The target is a PUA domain-containing protein from the Thermococci, and this sequence may be just one domain of it: MFRMELKIKHPLSKKDVKEIIAQLSQMFGEEIARKMLNKKDEVKVAEFDKTTEIILVNDKPMFIRRKDLIFPLVIALYNLSDEEDLRKWPRRVVVDEGAVPHILNGADVMAPGIVDADEGIKEGDFVFVVEEKYGRPLAIGIALMSGKVMKEKNRGKAVKVIHHARDKIWEVTAR

The starting binder is a minibinder of 67 residues: MFEGLSKEEREELKNALIFIDLSLMMLYVKYKKRAERSGGEERRRAKAIAKAISDIFDVLDAILAEL

Predicted structure:
């Protein structure tokens, strides 16, 4: 059996690092963004597949990048969650316990399973998914409706999951 | 391995194992971080705990793949 391996390709330019910091600050605010990436950090890119890159900060996998859009990996969210309550962060989608097994098996997030969401979320935004009891990260994905609609609607697909805990990306980034 | 289980029994077991898996993910990350931040005996113990959890993940993956 062959395993997918994460191949480090090259360091990122100073310009690219500044752009990533700007994206993170826009999504999370400057304080939270600084917990993830600083100007002095050594940043490298690795290819996961033809559409997906993994960004390493000081040799630790931190972000997924697709089409120049960047977002924290589930492992990075796990590392942040021991000091932070992710249920209070921008871009959060909080799901009930009934949703957990489905999401960890790769299912998209359905609106009835959502118990809270950041109302600032817009359709098309990167979001992260945590479970309500402990705030444990489950997945990241793309919002299919606004955060306000997520809190109000009781039907339909709310988040297209692109990466979840224990998937192939997790296996090469967290293990 | 699970040929004798009802659909309901398979789902119950699968859900239970997934929640165990989720709990172990938190613990795994905790001890991986401790190993990175520590030296000496503390580092060795943290690495041993993380390794034990990683071995459990392998078992859980094998079981879940058959459910």
């Amino acid at each position: 059996m062959f395993r997918m391996e994460l191949k480090i390709k090259h360091p990122l330019s100073k310009k690219d690092v500044k752009e990533i910091i700007a994206q993170l600050s826009q999504m999370f605010g400057e304080e939270i963004a600084r917990k993830m990436l600083n100007k002095k950090d050594e940043v490298k890119v690795a290819e996961f597949d033809k559409t997906t890159e993994i960004i390493l900060v000081n040799d630790k996998p931190m972000f997924i990048r697709r089409k120049d859009l960047i977002f924290p990996l589930v492992i990075a969210l796990y590392n942040l969650s021991d000091e932070e309550d992710l249920r209070k962060w921008p871009r959060r989608v909080v799901v009930d316990e009934g949703a957990v097994p489905h999401i960890l098996n790769g299912a998209d997030v359905m609106a009835p399973g959502i118990v809270d969401a950041d109302e600032g979320i817009k359709e098309g935004d990167f979001v992260f998914v945590v479970e309500e009891k402990y705030g444990r990260p489950l997945a990241i994905g793309i919002a299919l409706m606004s955060g306000k609609v997520m809190k109000e609607k009781n039907r339909g697909k709310a988040v297209k999951v692109i990466h979840h805990a224990r998937d192939k990306i997790w296996e090469v980034t967290a293990r | 391995m699970f040929e004798g289980l009802s659909k309901e029994e398979r789902e119950e077991l699968k859900n239970a194992l997934i929640f165990i898996d989720l709990s172990l993910m938190m613990l795994y990350v905790k001890y991986k971080k401790r190993a990175e931040r520590s030296g000496g005996e503390e580092r060795r113990r943290a690495k041993a705990i993380a390794k034990a959890i990683s071995d459990i993940f392998d078992v859980l993956d094998a079981i879940l793949a058959e459910l």

The site on the target combines nonpolar side chains, including Tyr78, Pro101, Leu104 and Trp170, with charged ones such as Arg136, Arg166, Arg175, Asp82 and Glu83. The binder lays its first helix across this surface, while its second helix meets the target's Arg166 and Arg175. All the structures and binding effects here are computed, not measured, and they may be mistaken. We compare each variant with the parent sequence, meaning the best design so far.

We begin in the binder's second helix with Phe57Leu, a predicted gain. The phenylalanine lies against the target's Arg166 and Arg175, and its backbone hydrogen-bonds to Arg166. Leucine keeps only the Arg175 contact, but the binder's Leu64 now reaches Arg166, and its Met25 trades Arg166 for Ala174. A smaller side chain may let the neighbouring residues settle more comfortably. Leu57 goes into the parent sequence.

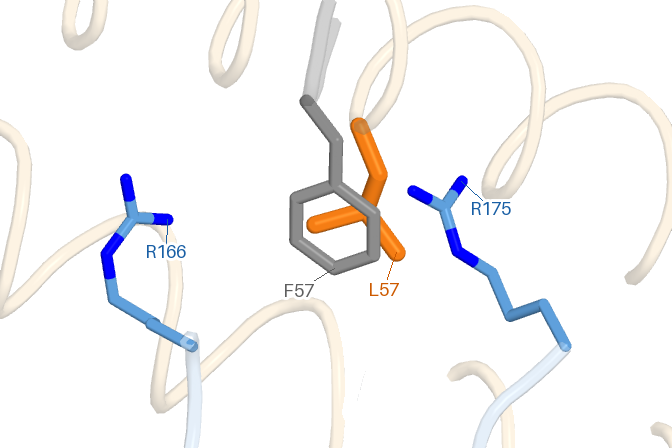
Phe57Leu beside the target's Arg166 and Arg175, with the old side chain in gray, the new one in orange and target residues in blue. Only one of the repeated predictions is pictured each time, with dashes for its possible hydrogen bonds; the description keeps to bonds found in a majority of the models.

In the first helix, Lys33Gly is expected to hurt. The lysine forms a salt bridge with the target's Asp82 and a hydrogen bond to the backbone of Asn79. Glycine can do neither, and the nearby salt bridge from the binder's Arg37 to Glu83 also disappears. This acidic patch seems to favor a long, positive side chain.

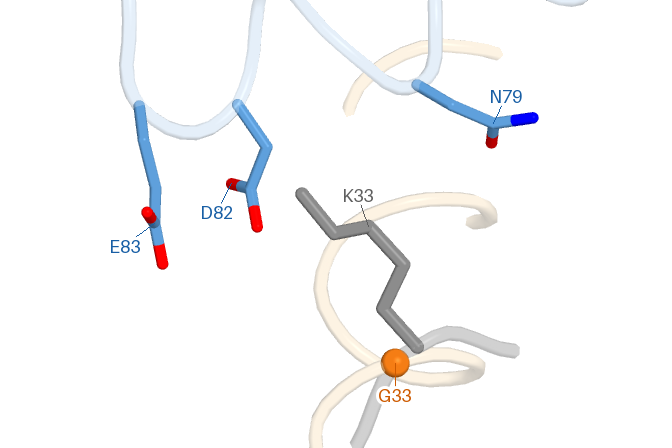
Lys33Gly with the target's Asn79, Asp82 and Glu83.

Asp58Gly, in the second helix, is a large predicted loss. The aspartate pairs with the target's Arg3 and Arg175, whereas glycine has no lasting hold on the target. The first helix suffers too: Leu22 leaves the target's Leu138, and Met25 leaves Tyr78 and Ala174. Those salt bridges may help seat the whole binder.

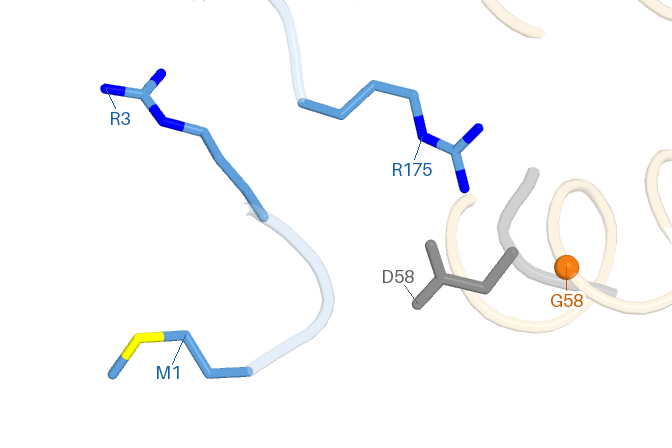
Asp58Gly with the target's Met1, Arg3 and Arg175.

With Leu22Trp, the binder is much less likely to bind, by the model. Leucine, in the middle of the first helix, nestles among the target's Tyr78, Leu104, Arg136 and Leu138. Tryptophan keeps these partners, adds Val100 and Glu131, and gains a backbone hydrogen bond to Tyr78. Yet elsewhere the binder's Phe19, Val29 and Leu64 lose their contacts with Pro101, Tyr78 and Arg166, respectively. The big ring probably makes its own contacts at the expense of the overall fit.

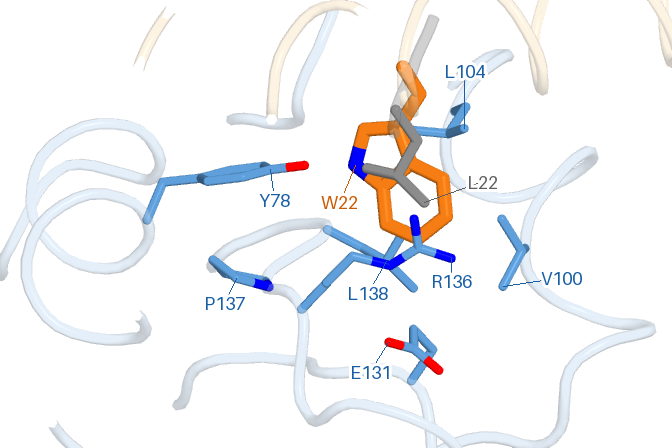
Leu22Trp among the target's Tyr78, Val100, Leu104, Glu131, Arg136 and Leu138.

The variant Leu57Trp is expected to be a much weaker binder. Leucine rests against the target's Arg175, but with tryptophan the model cannot place the binder reliably, so we have no new contacts to read. Since leucine also outperforms phenylalanine here, a shortage of room is a reasonable inference.

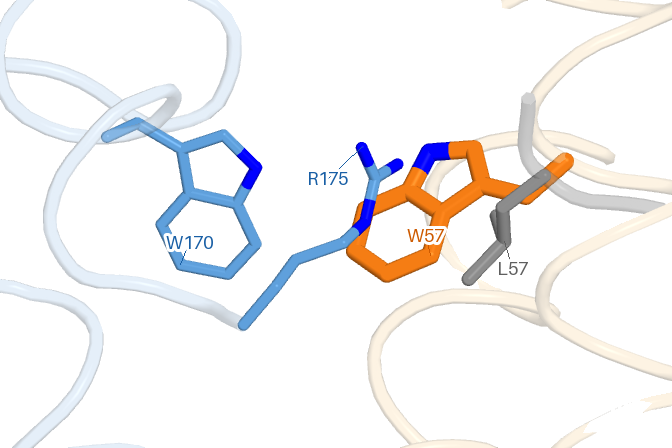
Leu57Trp near the target's Trp170 and Arg175.

Back in the first helix, Leu22His gives a predicted loss. Of leucine's partners on the target, histidine retains only Leu104. The binder's Ser23 loses its hydrogen bond to Arg136, and Met25 slips off Tyr78 and Ala174. New contacts from the binder's Ile18, Met26 and Val29 apparently do not compensate. A polar ring seems a poor substitute for leucine in this largely nonpolar spot.

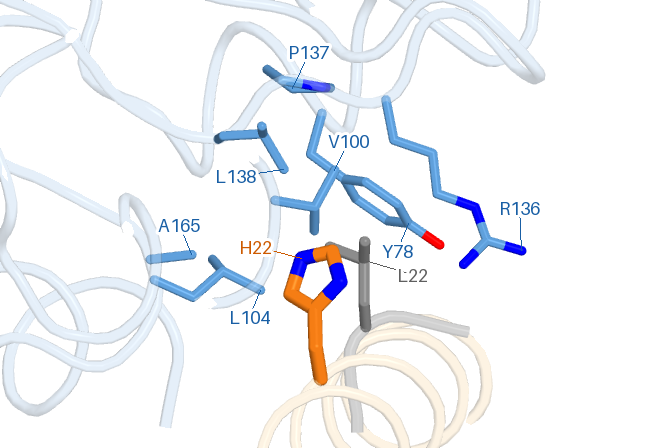
Leu22His with the target's Tyr78, Leu104, Arg136 and Leu138.

One turn along, Met25Pro is expected to hurt badly. Methionine stretches among the target's Tyr78, Trp170, Ala174 and Arg175, and with proline no dependable arrangement of the complex emerges. Proline lacks methionine's reach, and it also lacks the backbone NH that a helix uses for hydrogen bonding. Either could be responsible.

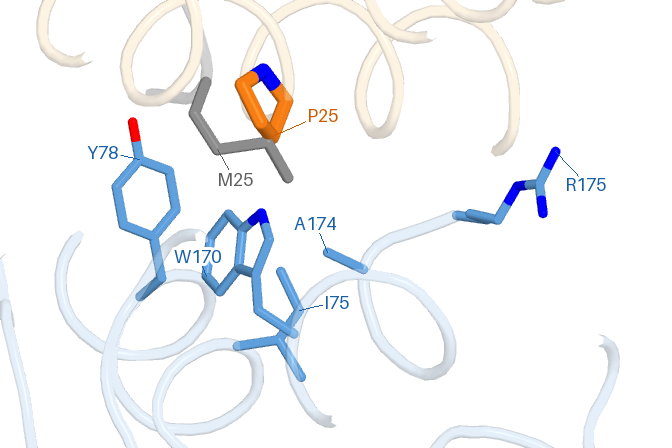
Met25Pro with the target's Tyr78, Trp170, Ala174 and Arg175.

Phe19Leu leaves predicted binding about where it was. The phenylalanine, in the first helix, covers the target's Glu97, Val100 and Pro101. Leucine keeps Val100 and gains a backbone hydrogen bond to Arg136, while the binder's Leu22 loses Leu138. The aromatic ring appears dispensable, but with no clear gain the parent sequence keeps Phe19.

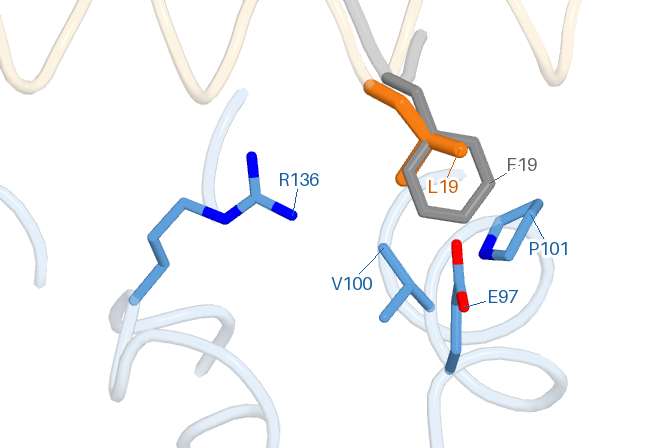
Phe19Leu with the target's Glu97, Val100, Pro101 and Arg136.

For Ser54Pro, in the second helix, we see a large predicted loss. Serine hydrogen-bonds to the target's Arg175 through both its side chain and its backbone. With proline, the binder's position becomes too uncertain to interpret. Removing the hydroxyl and distorting the helix are both plausible causes, and this variant cannot separate them.

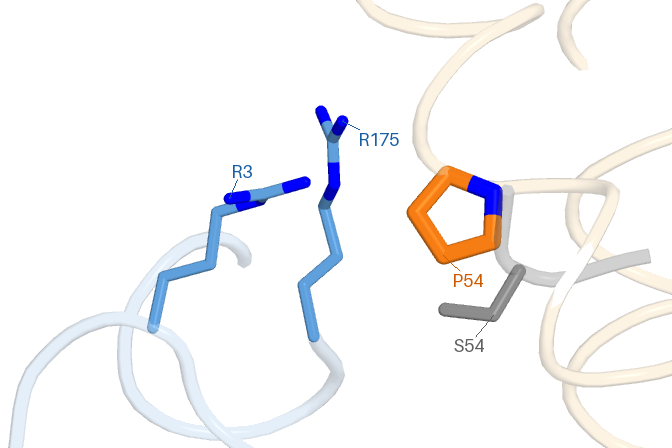
Ser54Pro near the target's Arg3 and Arg175.

Asp58Glu makes the design less likely to bind, by the model. The charge is unchanged, yet the salt bridges to the target's Arg3 and Arg175 give way to a mere brush with Arg175. The binder's Val29 picks up Ile75, but Leu22 and Met25 lose the same contacts as they do with glycine at 58. So charge alone seems insufficient, and aspartate's shorter reach probably puts the carboxylate where the arginines can use it.

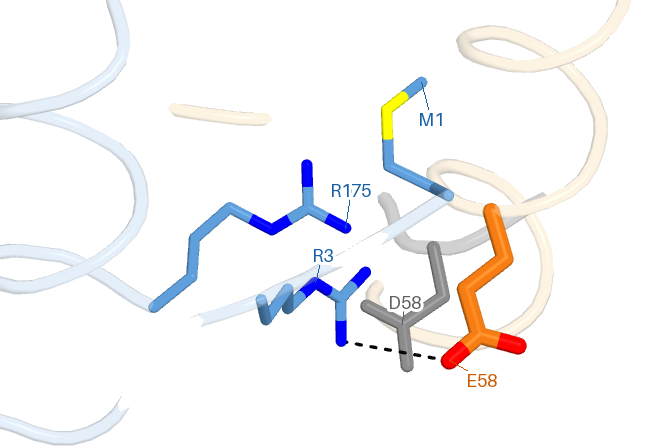
Asp58Glu with the target's Met1, Arg3 and Arg175.

Next comes Phe19Asp, which is expected to help. Aspartate gives up the ring's contacts with the target's Glu97, Val100 and Pro101, and forms a salt bridge and a backbone hydrogen bond with Arg136. Farther along, the binder's Lys33 gains a salt bridge to Glu83. Leucine at 19 makes that backbone bond too, and likewise costs Leu22 its contact with Leu138, so the negative charge is the likely difference. Asp19 joins Leu57 in the parent sequence.

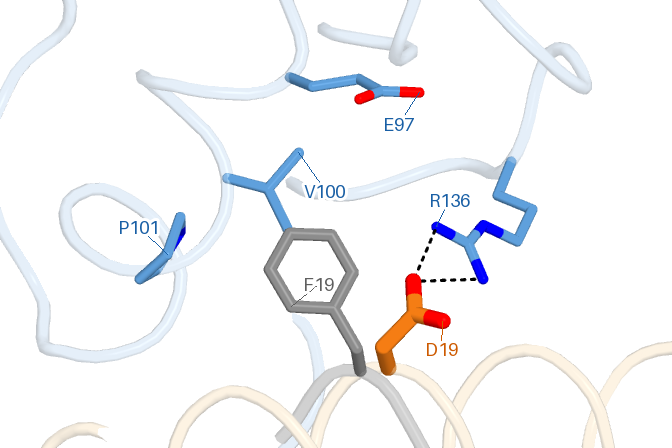
Phe19Asp with the target's Glu97, Val100, Pro101 and Arg136.

Next door, Ile18Met is expected to give a stronger binder. In the parent sequence, isoleucine only grazes the target's Leu104 and Arg166, while methionine lies snugly against both. Its longer, flexible side chain presumably closes a gap without disturbing the rest of the interface. We carry Met18 forward.

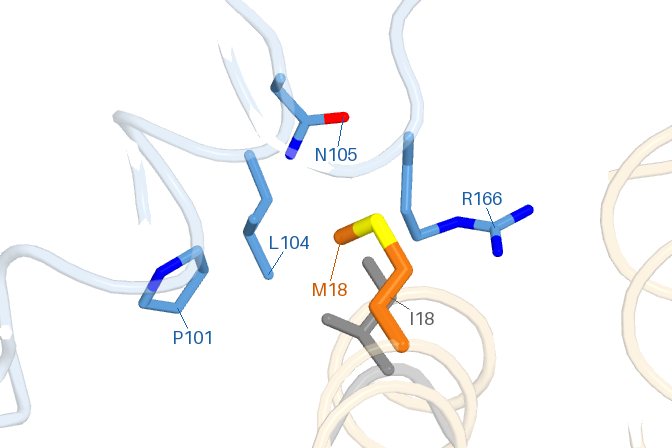
Ile18Met with the target's Pro101, Leu104, Asn105 and Arg166.

Ala62Asp makes essentially no difference to predicted binding. Neither residue at this second-helix position keeps in touch with the target, so the added charge has no evident partner. The parent sequence retains alanine.

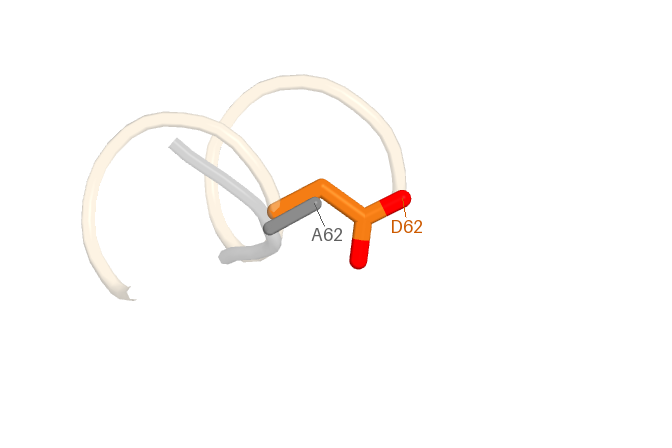
Ala62Asp, with no target residue near enough to be drawn.

With Leu57Ile, the design is about as likely to bind as before, by the model. Isoleucine sits against the target's Arg175 just as leucine does, although the binder's Met25 loses Ala174. Size seems to matter more here than where the side chain branches. Leu57 stays.

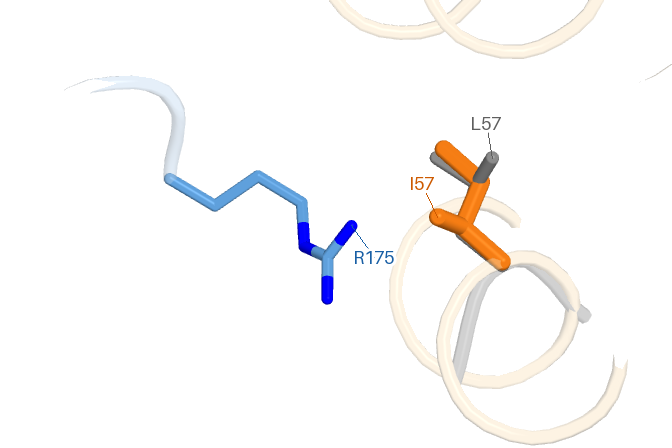
Leu57Ile beside the target's Arg175.

Early in the first helix, Asn15Ile is a predicted loss. Both side chains touch the target's Pro101, so the local contact does not explain the result. Elsewhere, the binder's Lys14 loses a hydrogen bond to Asn105, and Lys33 its salt bridge to Glu83, which may reflect a small shift of the helix.

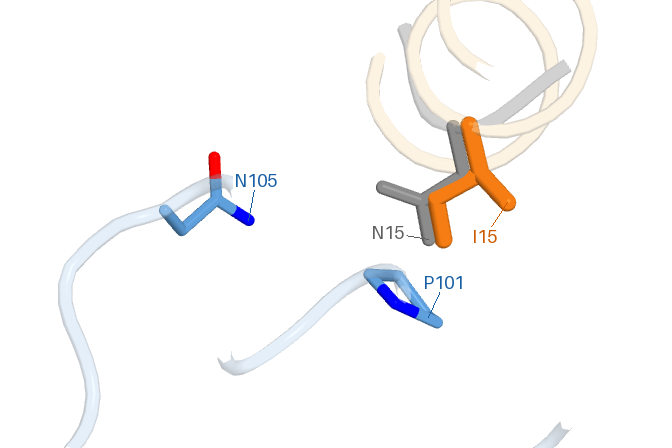
Asn15Ile with the target's Pro101 and Asn105.

Val29Asn is expected to weaken the binder greatly. Valine, in the first helix, fits against the target's Tyr78 and Asn79, whereas asparagine only skims these and Ile75. The binder's Met25 also comes off Tyr78, and the links from Lys14 to Asn105 and from Lys33 to Glu83 are lost. A polar amide is probably ill suited to covering this tyrosine.

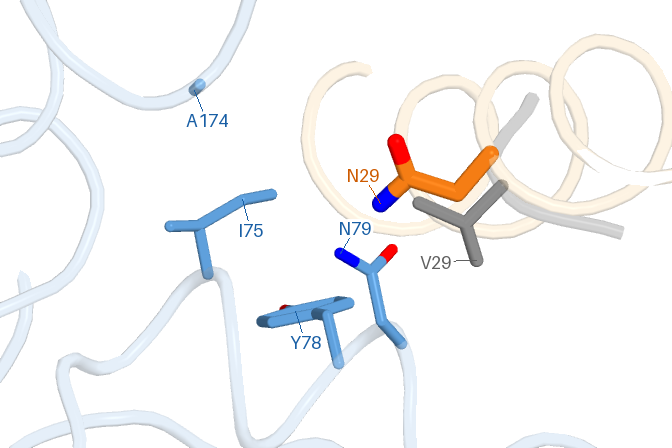
Val29Asn with the target's Ile75, Tyr78 and Asn79.

Reversing a charge, Asp19Arg is expected to hurt. Arginine forms a salt bridge with the target's Glu97, hydrogen-bonds to its backbone and lies against Val100 and Pro101. The backbone bond to Arg136 survives, but the salt bridge to that residue is replaced by positive charges close together, and the binder's Lys14 loses Asn105. Pairing with Arg136 appears to be worth more than pairing with Glu97, and Asp19 remains.

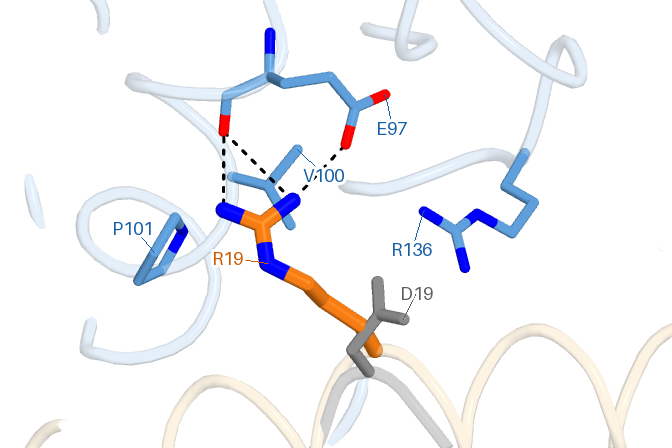
Asp19Arg with the target's Glu97, Val100, Pro101 and Arg136.

The best design overall carries Ile18Met/Phe19Asp/Phe57Leu. It is expected to be a much stronger binder than the starting design, and the model is confident about its interface.

Its sequence is: MFEGLSKEEREELKNALMDIDLSLMMLYVKYKKRAERSGGEERRRAKAIAKAISDILDVLDAILAEL

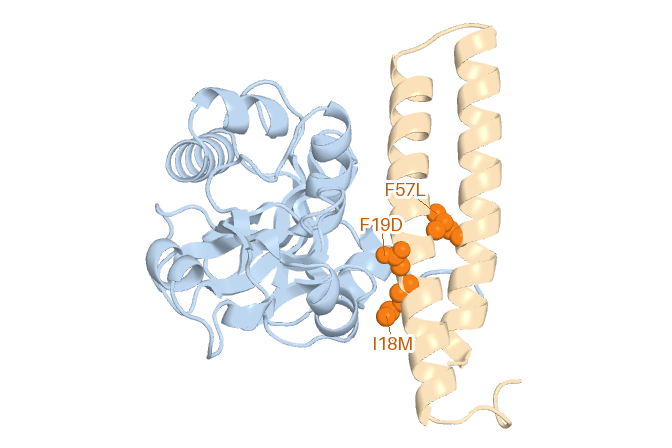
The whole final complex, with the target in pale blue, the binder in pale orange and the side chains that differ from the start as orange spheres.

So what does this target want? The predictions favor a nonpolar stripe along the binder's first helix: methionine at 18 reaching the target's Leu104 and Arg166, leucine at 22 against Leu104, and methionine at 25 and valine at 29 over Tyr78. At 57, they favor a medium-sized aliphatic residue, leucine or isoleucine, against Arg175.

Around this core, they favor polar side chains matched to their partners: aspartate at 19 for the target's Arg136, aspartate at 58 and serine at 54 for Arg175, and lysine at 33 for Asp82 and Glu83. Asparagine is preferred to isoleucine at 15, for unclear reasons. The binder's Asp21 and Asp61 also pair with Arg166, though neither is tested by mutation.

The predictions argue against tryptophan at 22 or 57, histidine at 22, asparagine at 29, proline at 25 or 54, and a positive charge at 19. They also disfavor stripping away the salt bridges at 33 or 58, and even lengthening Asp58 to glutamate. A side chain that touches more of the target is not necessarily better, and what seems to count is whether its size and charge suit the spot while the rest of the binder stays seated.